# Side-chain requirements of a minibinder against a type 11 methyltransferase

The target was a type 11 methyltransferase from Methylococcaceae. Its binding site combined a helical region near the N-terminus with helices, loops and strands from the second half of the chain. All structures and binding outcomes described here were computational estimates, and none was measured.

Target sequence: MKTKQAPLPHLRQAFLEWYHATTLGQILQTIEASFLQGSLNPTYNQKILQVDQLGCENLYIHEPFIQNFFLVGREQSPGPYVRHIIRANPEALPVASETIDILILPHVIDFEFNRHQILHEVERVLKPNGRLFILSLNPWSVRGIIQYLPRRSSFWRPNFISSYRLLEWLSLLKFDAEFSAAFSIASSKVIQKPDSVFSKSRANLSFAFGIKAIKRTYTLIPIQPKWISTPGLVPGHMFETSE

Starting minibinder, 66 residues: MDIEAFLELVISGLIPVEEVDEGLEALLAANPDVDEKSVAYYRRLAEIIKREHRRMKKRHPEFFDN

Modelled complex:
């Protein structure tokens, strides 16, 4: 009997199929792309790395920045709009340390077991003062995606990470990070920088969220990342006792 | 609960899709001041939600039941 569960990157492929093929997915795509287009604000000489394909890069990367846009993908991309595609595992980026000005991490953390190693590689390749943009699903929006899994996968456990925990991880990794936006499909809106009790409540109900982070220019103190051991990132956090 | 939050929960799968029509109409009845353009928008969104759920069940029945 095969003991392996379906890998989480297979679920990312299913998410991307929904993201591109459905009206609801296209609403999310539109508002997330609008957020990135309004937030990236690159200059001519800045290098932009996106870790893994999203499939709508043309909505937020335009001339002249296309020539400095690099995509790390697990599969050969058919996209003619992206000039620089690197086939690699996000846990070991084929990119020199401190060379990237802007890094985009779009719905990658949602679907990876080894999130800590990915974020460590992201921190390694970013320049001091480099900027990081993360798109993630809210943990409860996962139930909408889970309903598309085979019935035999009833033992499957969600492993998505809350914005609160992601912000904690980023702070331990030398980032000044903030919850920047929530993406509501029902309203077709980006909830920018929620700061009232009402807007924070609406942001917490939104299908997805965006985090912006800046890599510090110096190390404040030598702090080990709080690895609650890698098992703490395994699906079903509430059922894990490892530490 | 506002109408957009309710619809977001249906999209997220936290409220079953089978409850969208009854829930939406109850919320609209409780909020008679919602303008006609917004009512039309919410009803159209509910129809999109139901249609896309049915299409996913038809195209990928292995994800729901066999």
């Amino acid at each position: 009997m095969k003991t392996k569960q379906a890998p989480l990157p297979h679920l990312r492929q299913a998410f991307l199929e929904w993201y591109h093929a459905t009206t609801l997915g296209q609403i999310l795509q539109t508002i997330e792309a609008s957020f990135l287009q309004g937030s990236l604000n690159p200059t001519y000489n800045q290098k932009i790395l996106q870790v893994d394909q999203l499939g709508c890069e043309n909505l937020y990367i335009h001339e002249p920045f296309i020539q400095n846009f690099f995509l790390v993908g697990r599969e050969q991309s058919p996209g003619p709009y992206v000039r620089h595609i690197i086939r690699a595992n996000p846990e070991a980026l084929p990119v020199a340390s401190e060379t990237i000005d802007i890094l985009i991490l779009p719905h990658v953390i949602d679907f990876e077991f080894n999130r800590h190693q990915i974020l460590h590689e992201v921190e390694r390749v970013l320049k001091p003062n480099g900027r990081l943009f993360i798109l993630s699903l809210n943990p409860w929006s996962v139930r909408g995606i889970i309903q598309y899994l085979p019935r035999r996968s009833s033992f499957w456990r969600p492993n998505f990470i809350s914005s609160y925990r992601l912000l904690e991880w980023l702070s331990l990794l030398k980032f000044d990070a903030e919850f920047s936006a929530a993406f509501s499909i029902a309203s077709s809106k980006v909830i920018q920088k929620p700061d009232s009790v009402f807007s924070k409540s609406r942001a917490n109900l939104s299908f997805a969220f965006g985090i912006k982070a800046i890599k510090r220019t110096y190390t404040l103190i030598p702090i080990q990342p709080k690895w609650i051991s890698t098992p703490g990132l395994v699906p079903g956090h509430m059922f894990e006792t490892s530490e | 609960m506002d109408i957009e939050a309710f619809l977001e929960l249906v999209i997220s799968g936290l409220i079953p899709v089978e409850e969208v029509d009854e829930g939406l109409e109850a919320l609209l009845a409780a909020n008679p001041d919602v303008d006609e353009k917004s009512v039309a928008y919410y009803r159209r969104l509910a129809e999109i939600i139901k249609r896309e759920h049915r299409r996913m069940k038809k195209r990928h029945p292995e994800f729901f039941d066999n």

In the starting model, binder helix 1 lay against target residues Ser184 to Ser187 and Phe207, and the following loop reached target Trp140. Binder helix 3 crossed target Thr22 to Leu24, while the binder's tail met the target loop around Tyr148. A script chose the mutations, and each trial was built on and compared with the baseline, the best design up to that point.

## The loop after helix 1

Trial 1 made Leu14Ala, shortening a binder loop residue that rested against target Trp140 and Arg143. The mutation was predicted to be strongly deleterious and was discarded. The variant could not be placed reliably on the target, perhaps because a methyl group was too small to cover the tryptophan ring.

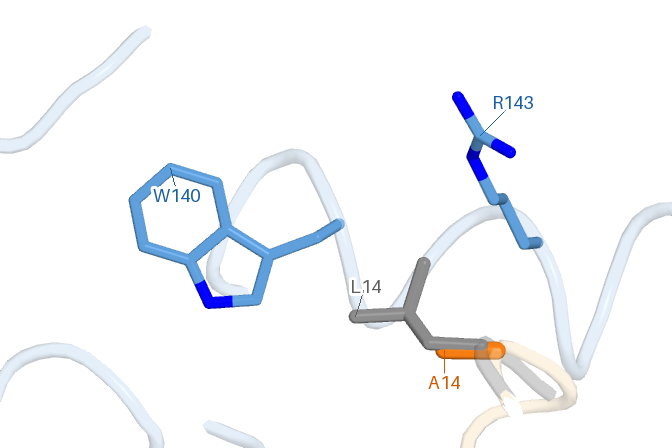
Leu14Ala, overlaid on the baseline pose near target Trp140 and Arg143, with the old side chain gray, the new one orange and target residues blue. Here and below, any dashes link polar atoms that lie close in one sampled model; the text counts only contacts that most of the models share.

Trial 2 combined Leu14Tyr + Tyr41Leu + Glu52His. Besides the loop leucine, it replaced two helix 3 residues: Tyr41, which hydrogen-bonded to the backbone of target Ala186, and Glu52, which lay against target Thr22 and Thr23 and bonded to the Thr23 side chain and the backbone of Thr23 and Leu24. The modelled interaction became far weaker, and the baseline stood. No dependable binding arrangement emerged, and the loss could not be assigned to any one mutation.

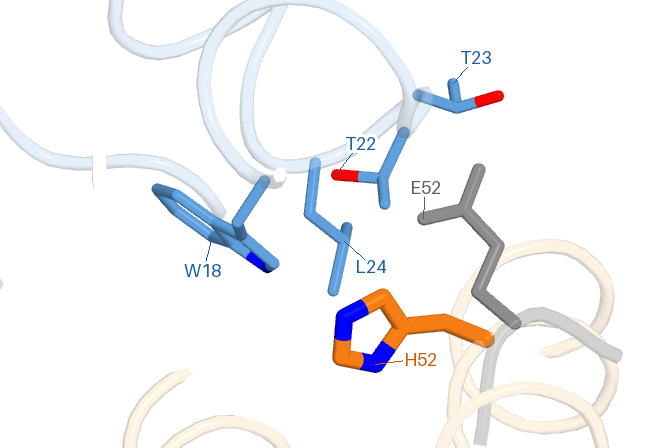
Glu52His beside target Trp18, Thr22, Thr23 and Leu24.

In trial 3, Leu14Gln put a polar amide where leucine had met target Trp140 and Arg143. This was expected to reduce affinity sharply and was not kept. The binder's position was again uncertain. Since glutamine is roughly as large as leucine, the position probably needed hydrophobic character as well as bulk.

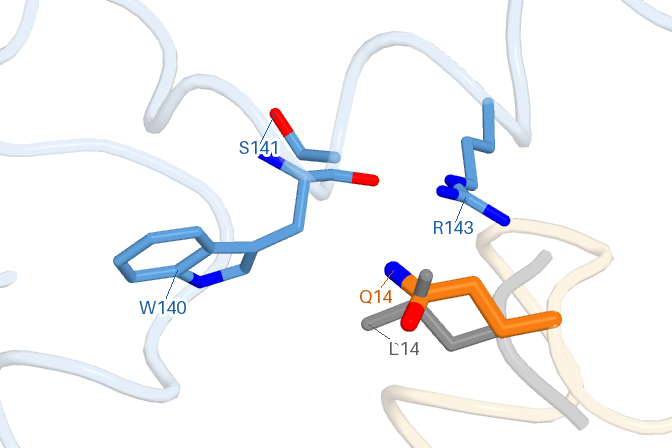
Leu14Gln, overlaid on the baseline pose near target Trp140, Ser141 and Arg143.

## The end of helix 3 and the tail

Trial 4 introduced His60Tyr just beyond helix 3, where the histidine had no persistent contact with the target. The modelled interaction became stronger, and the variant became the baseline. Tyr60 lay against target Ala14 and Glu17 and hydrogen-bonded to the latter. Nearby, binder Arg55 gained a hydrogen bond to the backbone of target Ala21, while binder Met56 and Arg59 reached target Trp18 and Glu17, respectively. The larger ring may have helped seat this whole segment on the target helix.

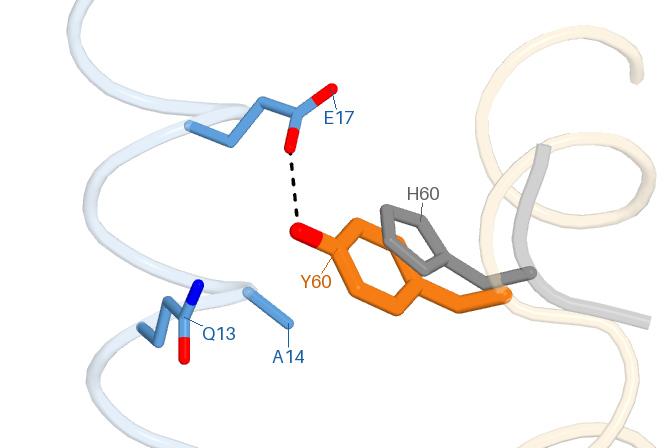
His60Tyr near target Gln13, Ala14 and Glu17, with the earlier binder superposed on the new pose.

Trial 5 tested Val10Thr + Glu52Asp + Arg59Lys. Val10, in helix 1, had no regular partner on the target, Glu52 engaged target Thr22 to Leu24, and Arg59 formed a salt bridge with target Glu17. The set was predicted to be beneficial, and all three mutations were carried forward. Thr10 remained out of contact, the shorter Asp52 preserved the backbone hydrogen bonds to target Thr23 and Leu24, and Lys59 only grazed Glu17. Binder Arg51 gained a hydrogen bond to target Thr23 and binder Met56 reached target Ala14, although Tyr60 lost its bond to Glu17. Aspartate might have drawn helix 3 closer, but its contribution was not isolated.

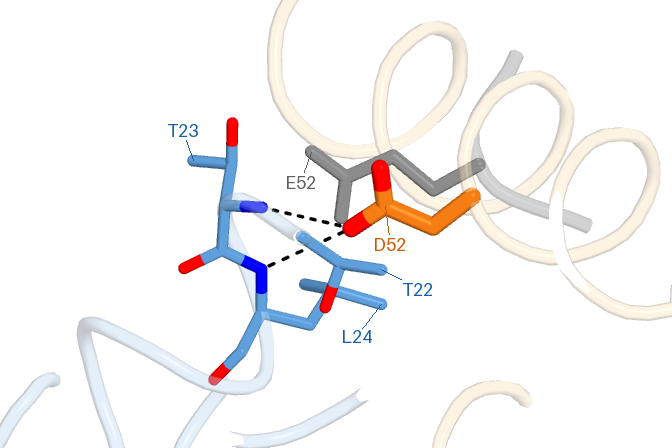
Glu52Asp beside target Thr22, Thr23 and Leu24.

Phe64Arg, in trial 6, replaced a tail residue that leaned on target Ile146 and Gln147. It was predicted to be neutral and was not adopted. Arg64 merely brushed target Arg151. Among other shifts, binder His53 gained a hydrogen bond to target Tyr148, while binder Glu62 lost one to target His10. Either the phenyl ring contributed little or the rearrangement compensated for it.

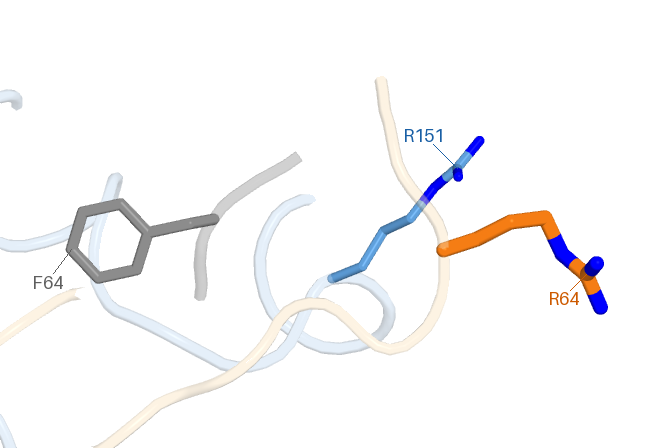
Phe64Arg near target Arg151, with the earlier binder superposed on the new pose.

## The centre of helix 1

Trial 7 made Glu8Ala. The binder glutamate sat among target Ser184, Ala186 and Ser206, hydrogen-bonding to Ser184 and to the backbone of Ile185, Ala186 and Phe207. The mutation was expected to reduce affinity, so Glu8 stayed. Alanine made only marginal contact with target Ala186 and Leu205, and binder Glu4 no longer rested on target Ser187. A carboxylate is well suited to a cluster of backbone NH groups, and losing that network was the likely cost.

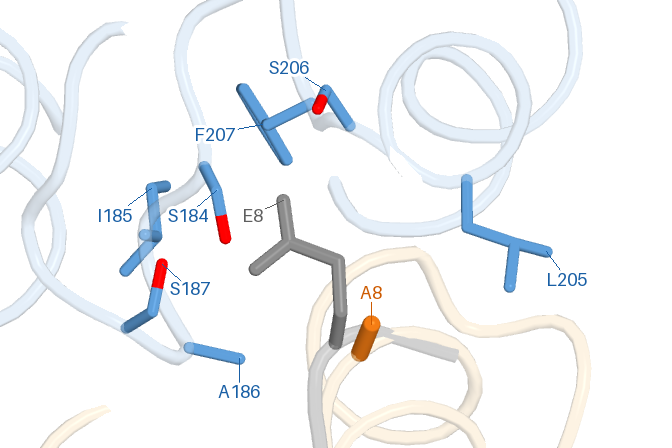
Glu8Ala among target Ser184, Ile185, Ala186, Ser187, Leu205, Ser206 and Phe207.

## The target-facing side of helix 3

In trial 8, Arg55Tyr replaced an arginine that formed a salt bridge with target Glu17, touched target Ala21 and hydrogen-bonded to its backbone. The change was expected to enhance affinity and entered the baseline. Tyr55 spread across target Glu17, Ala21 and Thr22 and hydrogen-bonded to Glu17, which also gained a salt bridge with binder Lys59. Binder Tyr60 and Glu62 lost their contacts with target His10. A flat ring plausibly covered this helical surface better than the flexible arginine had.

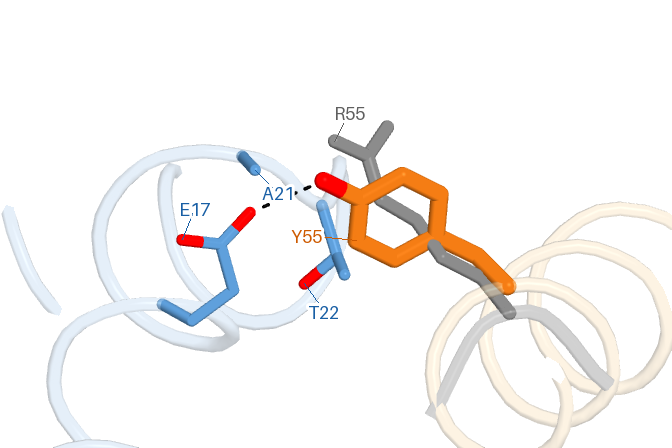
Arg55Tyr beside target Glu17, Ala21 and Thr22.

Trial 9, Arg51Glu, reversed the charge of a residue that hydrogen-bonded to target Thr23. The modelled interaction was essentially unchanged, and the baseline was retained. Glu51 made no lasting contact, which suggested that the arginine's hydrogen bond had been worth little.

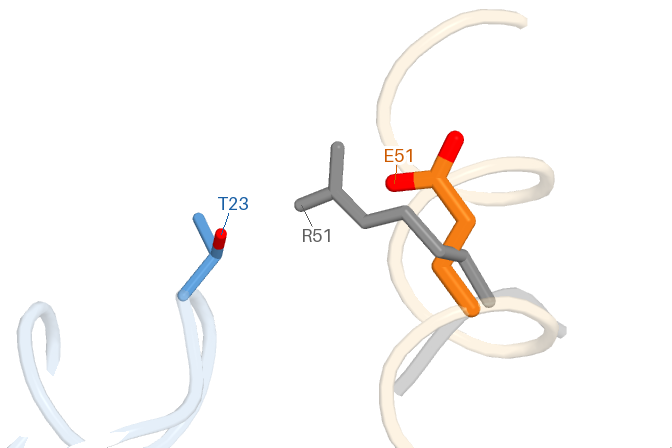
Arg51Glu near target Thr23.

Ile48Thr followed in trial 10, at a position nestled against target Thr23 and Leu24. It was predicted to be harmless but offered no gain and was left out. Threonine kept both partners, and binder Tyr60 and Glu62 regained contact with target His10. A smaller side chain with the same β-branching was apparently sufficient.

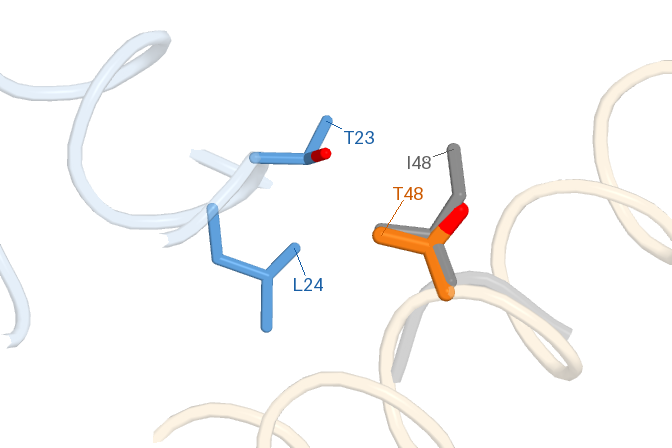
Ile48Thr beside target Thr23 and Leu24.

Trial 11 made Tyr55Phe, removing the hydroxyl from the residue that bonded to target Glu17 and covered Ala21 and Thr22. Predicted affinity stayed about the same, and tyrosine remained in the baseline. Phe55 still lay on Ala21 and Thr22 but no longer engaged Glu17. The benefit in trial 8 therefore probably came from the ring more than from its hydrogen bond.

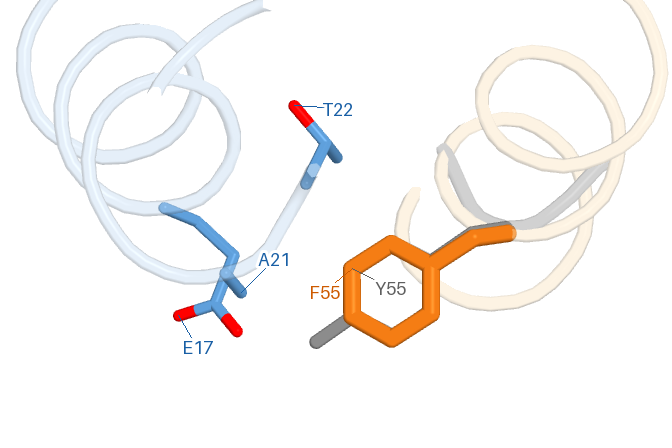
Tyr55Phe beside target Glu17, Ala21 and Thr22.

## Helix 1 and its adjoining loop

Trial 12 introduced Leu14Met, where the baseline leucine now contacted only target Trp140. The substitution was predicted to be neutral and was not carried forward. Methionine maintained that contact, and binder Ser12 gained one with target Ser141. Together with the alanine and glutamine variants, this pointed to a need for a sizeable nonpolar side chain, with some freedom in its shape.

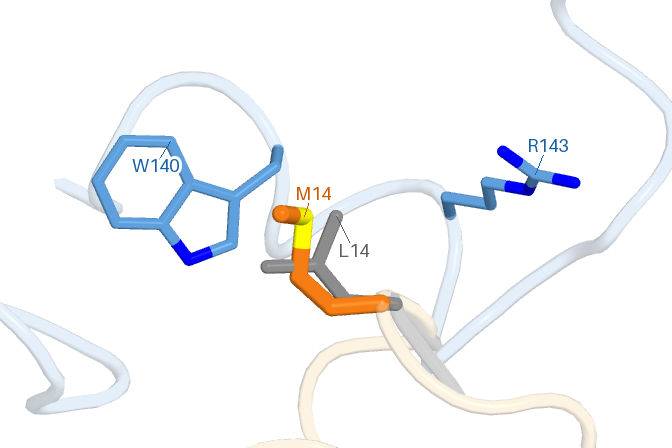
Leu14Met near target Trp140 and Arg143.

Trial 13 combined Glu4Asp + Glu8Lys + Ile49Glu. Glu4 had touched target Ser187 and formed a salt bridge with target Arg202, Glu8 had held the hydrogen-bond network around target Ala186, and Ile49, in helix 3, had rested on target Leu24. The combination was predicted to be very harmful and was rejected. The model gave no trustworthy placement. Lysine could not accept hydrogen bonds as Glu8 had, and a charge beside Leu24 was probably unfavorable, but these effects could not be separated from each other or from shortening Glu4.

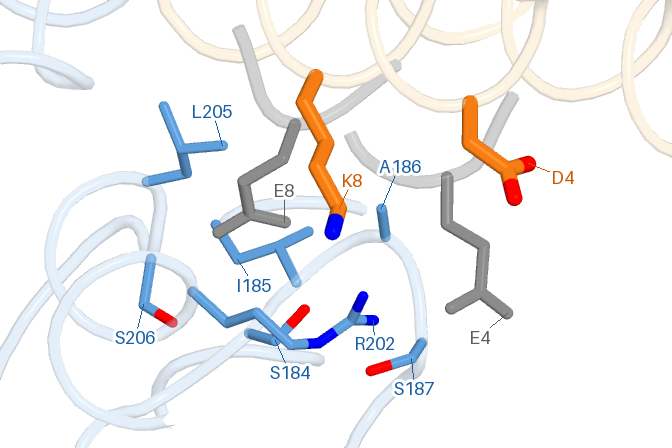
Glu8Lys and Glu4Asp near target Ser184, Ile185, Ala186, Ser187, Arg202, Leu205 and Ser206.

Glu8His + Ser12Trp + Phe63Ile made up trial 14. Alongside the glutamate of that same network, it replaced Ser12, whose backbone bonded to that of target Gly144, and the tail residue Phe63, which contacted target His10, Leu11, Ala14, Ile146 and Tyr148 and shared backbone hydrogen bonds with Gln147 and Tyr148. The modelled interaction weakened greatly, leaving the baseline in place.

The binder shifted on the target. His8 still bonded to the target backbone, Trp12 reached target Asn138, Pro139, Trp156 and Phe207, and Ile63 touched only target Leu11 and Phe155. Meanwhile, binder Ile11, Leu14 and Phe64 parted from target Ala186, Trp140 and Ile146, respectively. The bulky tryptophan may have displaced the binder, although it was never tested alone.

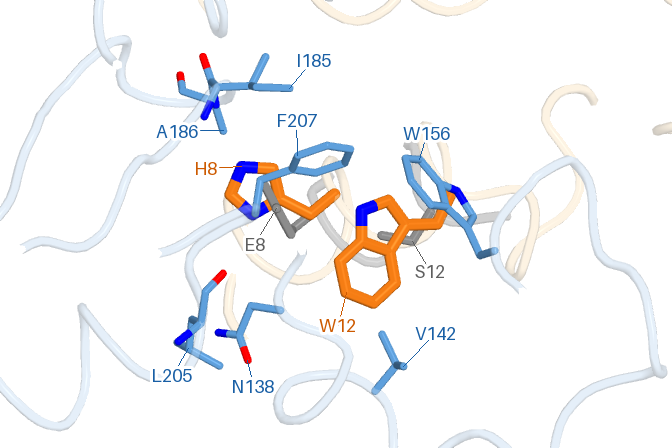
Glu8His and Ser12Trp near target Asn138, Val142, Trp156, Ile185, Ala186, Leu205 and Phe207, with the earlier binder superposed on the new pose.

## The tail and the middle of helix 3

In trial 15, Asp65Phe changed a tail residue that only skimmed target Gln147 and Leu149. No appreciable change in affinity was expected, and aspartate was retained. Phe65 settled against Leu149, and binder Tyr60 and Glu62 again reached target His10. Added hydrophobic contact so near the chain end may have counted for little because termini tend to be mobile.

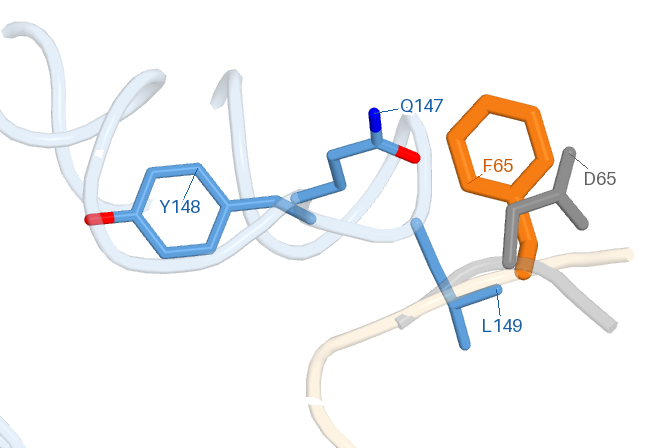
Asp65Phe near target Gln147, Tyr148 and Leu149.

Trial 16 made Asp52Ile, replacing the residue that sat against target Thr22 and Leu24 and hydrogen-bonded to the backbone of Thr23 and Leu24. It was predicted to be severely deleterious and was dropped. No reliable complex was obtained. Exposed backbone NH groups favor an acceptor, which aspartate and glutamate could both supply, whereas isoleucine probably left them unsatisfied.

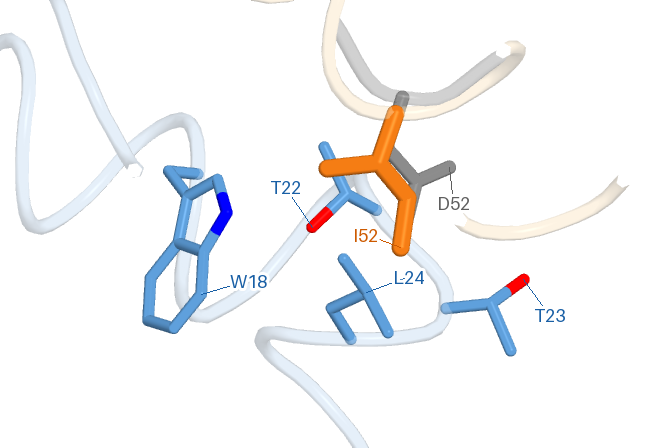
Asp52Ile, overlaid on the baseline pose near target Trp18, Thr22, Thr23 and Leu24.

Trial 17, Phe63Tyr, added a hydroxyl to the ring lodged between the target's N-terminal helix and its Ile146 to Tyr148 loop. The modelled interaction held roughly steady, and the baseline was unchanged. Tyr63 kept contact with target Leu11, Ala14 and Ile146 but lost His10, Tyr148 and the backbone hydrogen bonds. The contacts did not explain why these losses cost so little.

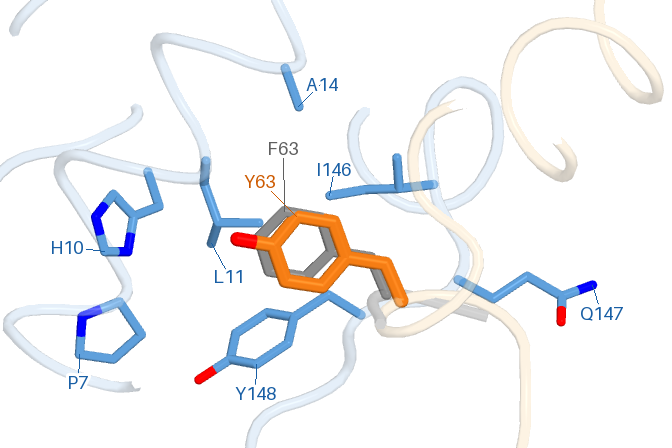
Phe63Tyr among target Pro7, His10, Leu11, Ala14, Ile146, Gln147 and Tyr148.

## The interface as a whole

The best design was that of trial 8, carrying Val10Thr + Glu52Asp + Arg55Tyr + Arg59Lys + His60Tyr. Its interface was predicted with confidence, and its modelled interaction was far stronger than that of the starting design.

Final sequence: MDIEAFLELTISGLIPVEEVDEGLEALLAANPDVDEKSVAYYRRLAEIIKRDHRYMKKKYPEFFDN

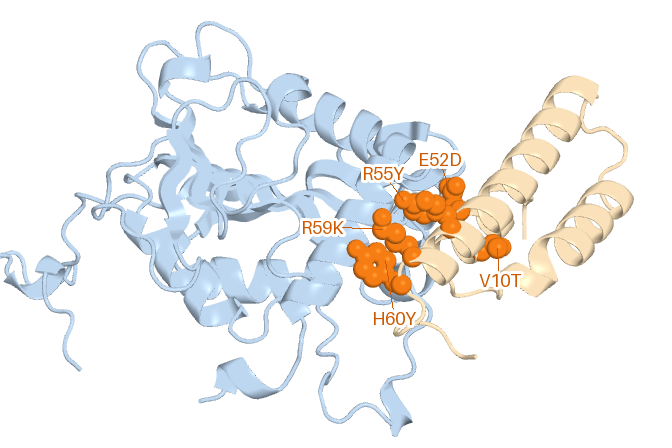
The final complex, with the target pale blue, the binder pale orange and side chains that differ from the start as orange spheres.

The predictions favored a binder with three anchors. These were a sizeable hydrophobic residue, leucine or methionine, at position 14 against target Trp140; glutamate at position 8 for the target backbone at Ile185, Ala186 and Phe207; and a carboxylate at position 52 for the target backbone at Thr23 and Leu24. They also favored aromatic rings along the target helix from Ala14 to Ala21, with tyrosine at binder position 60 and tyrosine or phenylalanine at 55. Binder Ile11, Leu45 and Ile49 supplied nonpolar contacts around target Leu24 and Ala186, though none was tested alone, while binder positions 48, 51, 63, 64 and 65 each tolerated a substitution without gain.

The predictions weighed against a small or polar aliphatic side chain at position 14 and against nonpolar replacements for the acids at 8 and 52. On the less direct evidence of combined mutations, they also advised caution with lysine at 8, a bulky residue at 12 and a charge at 49.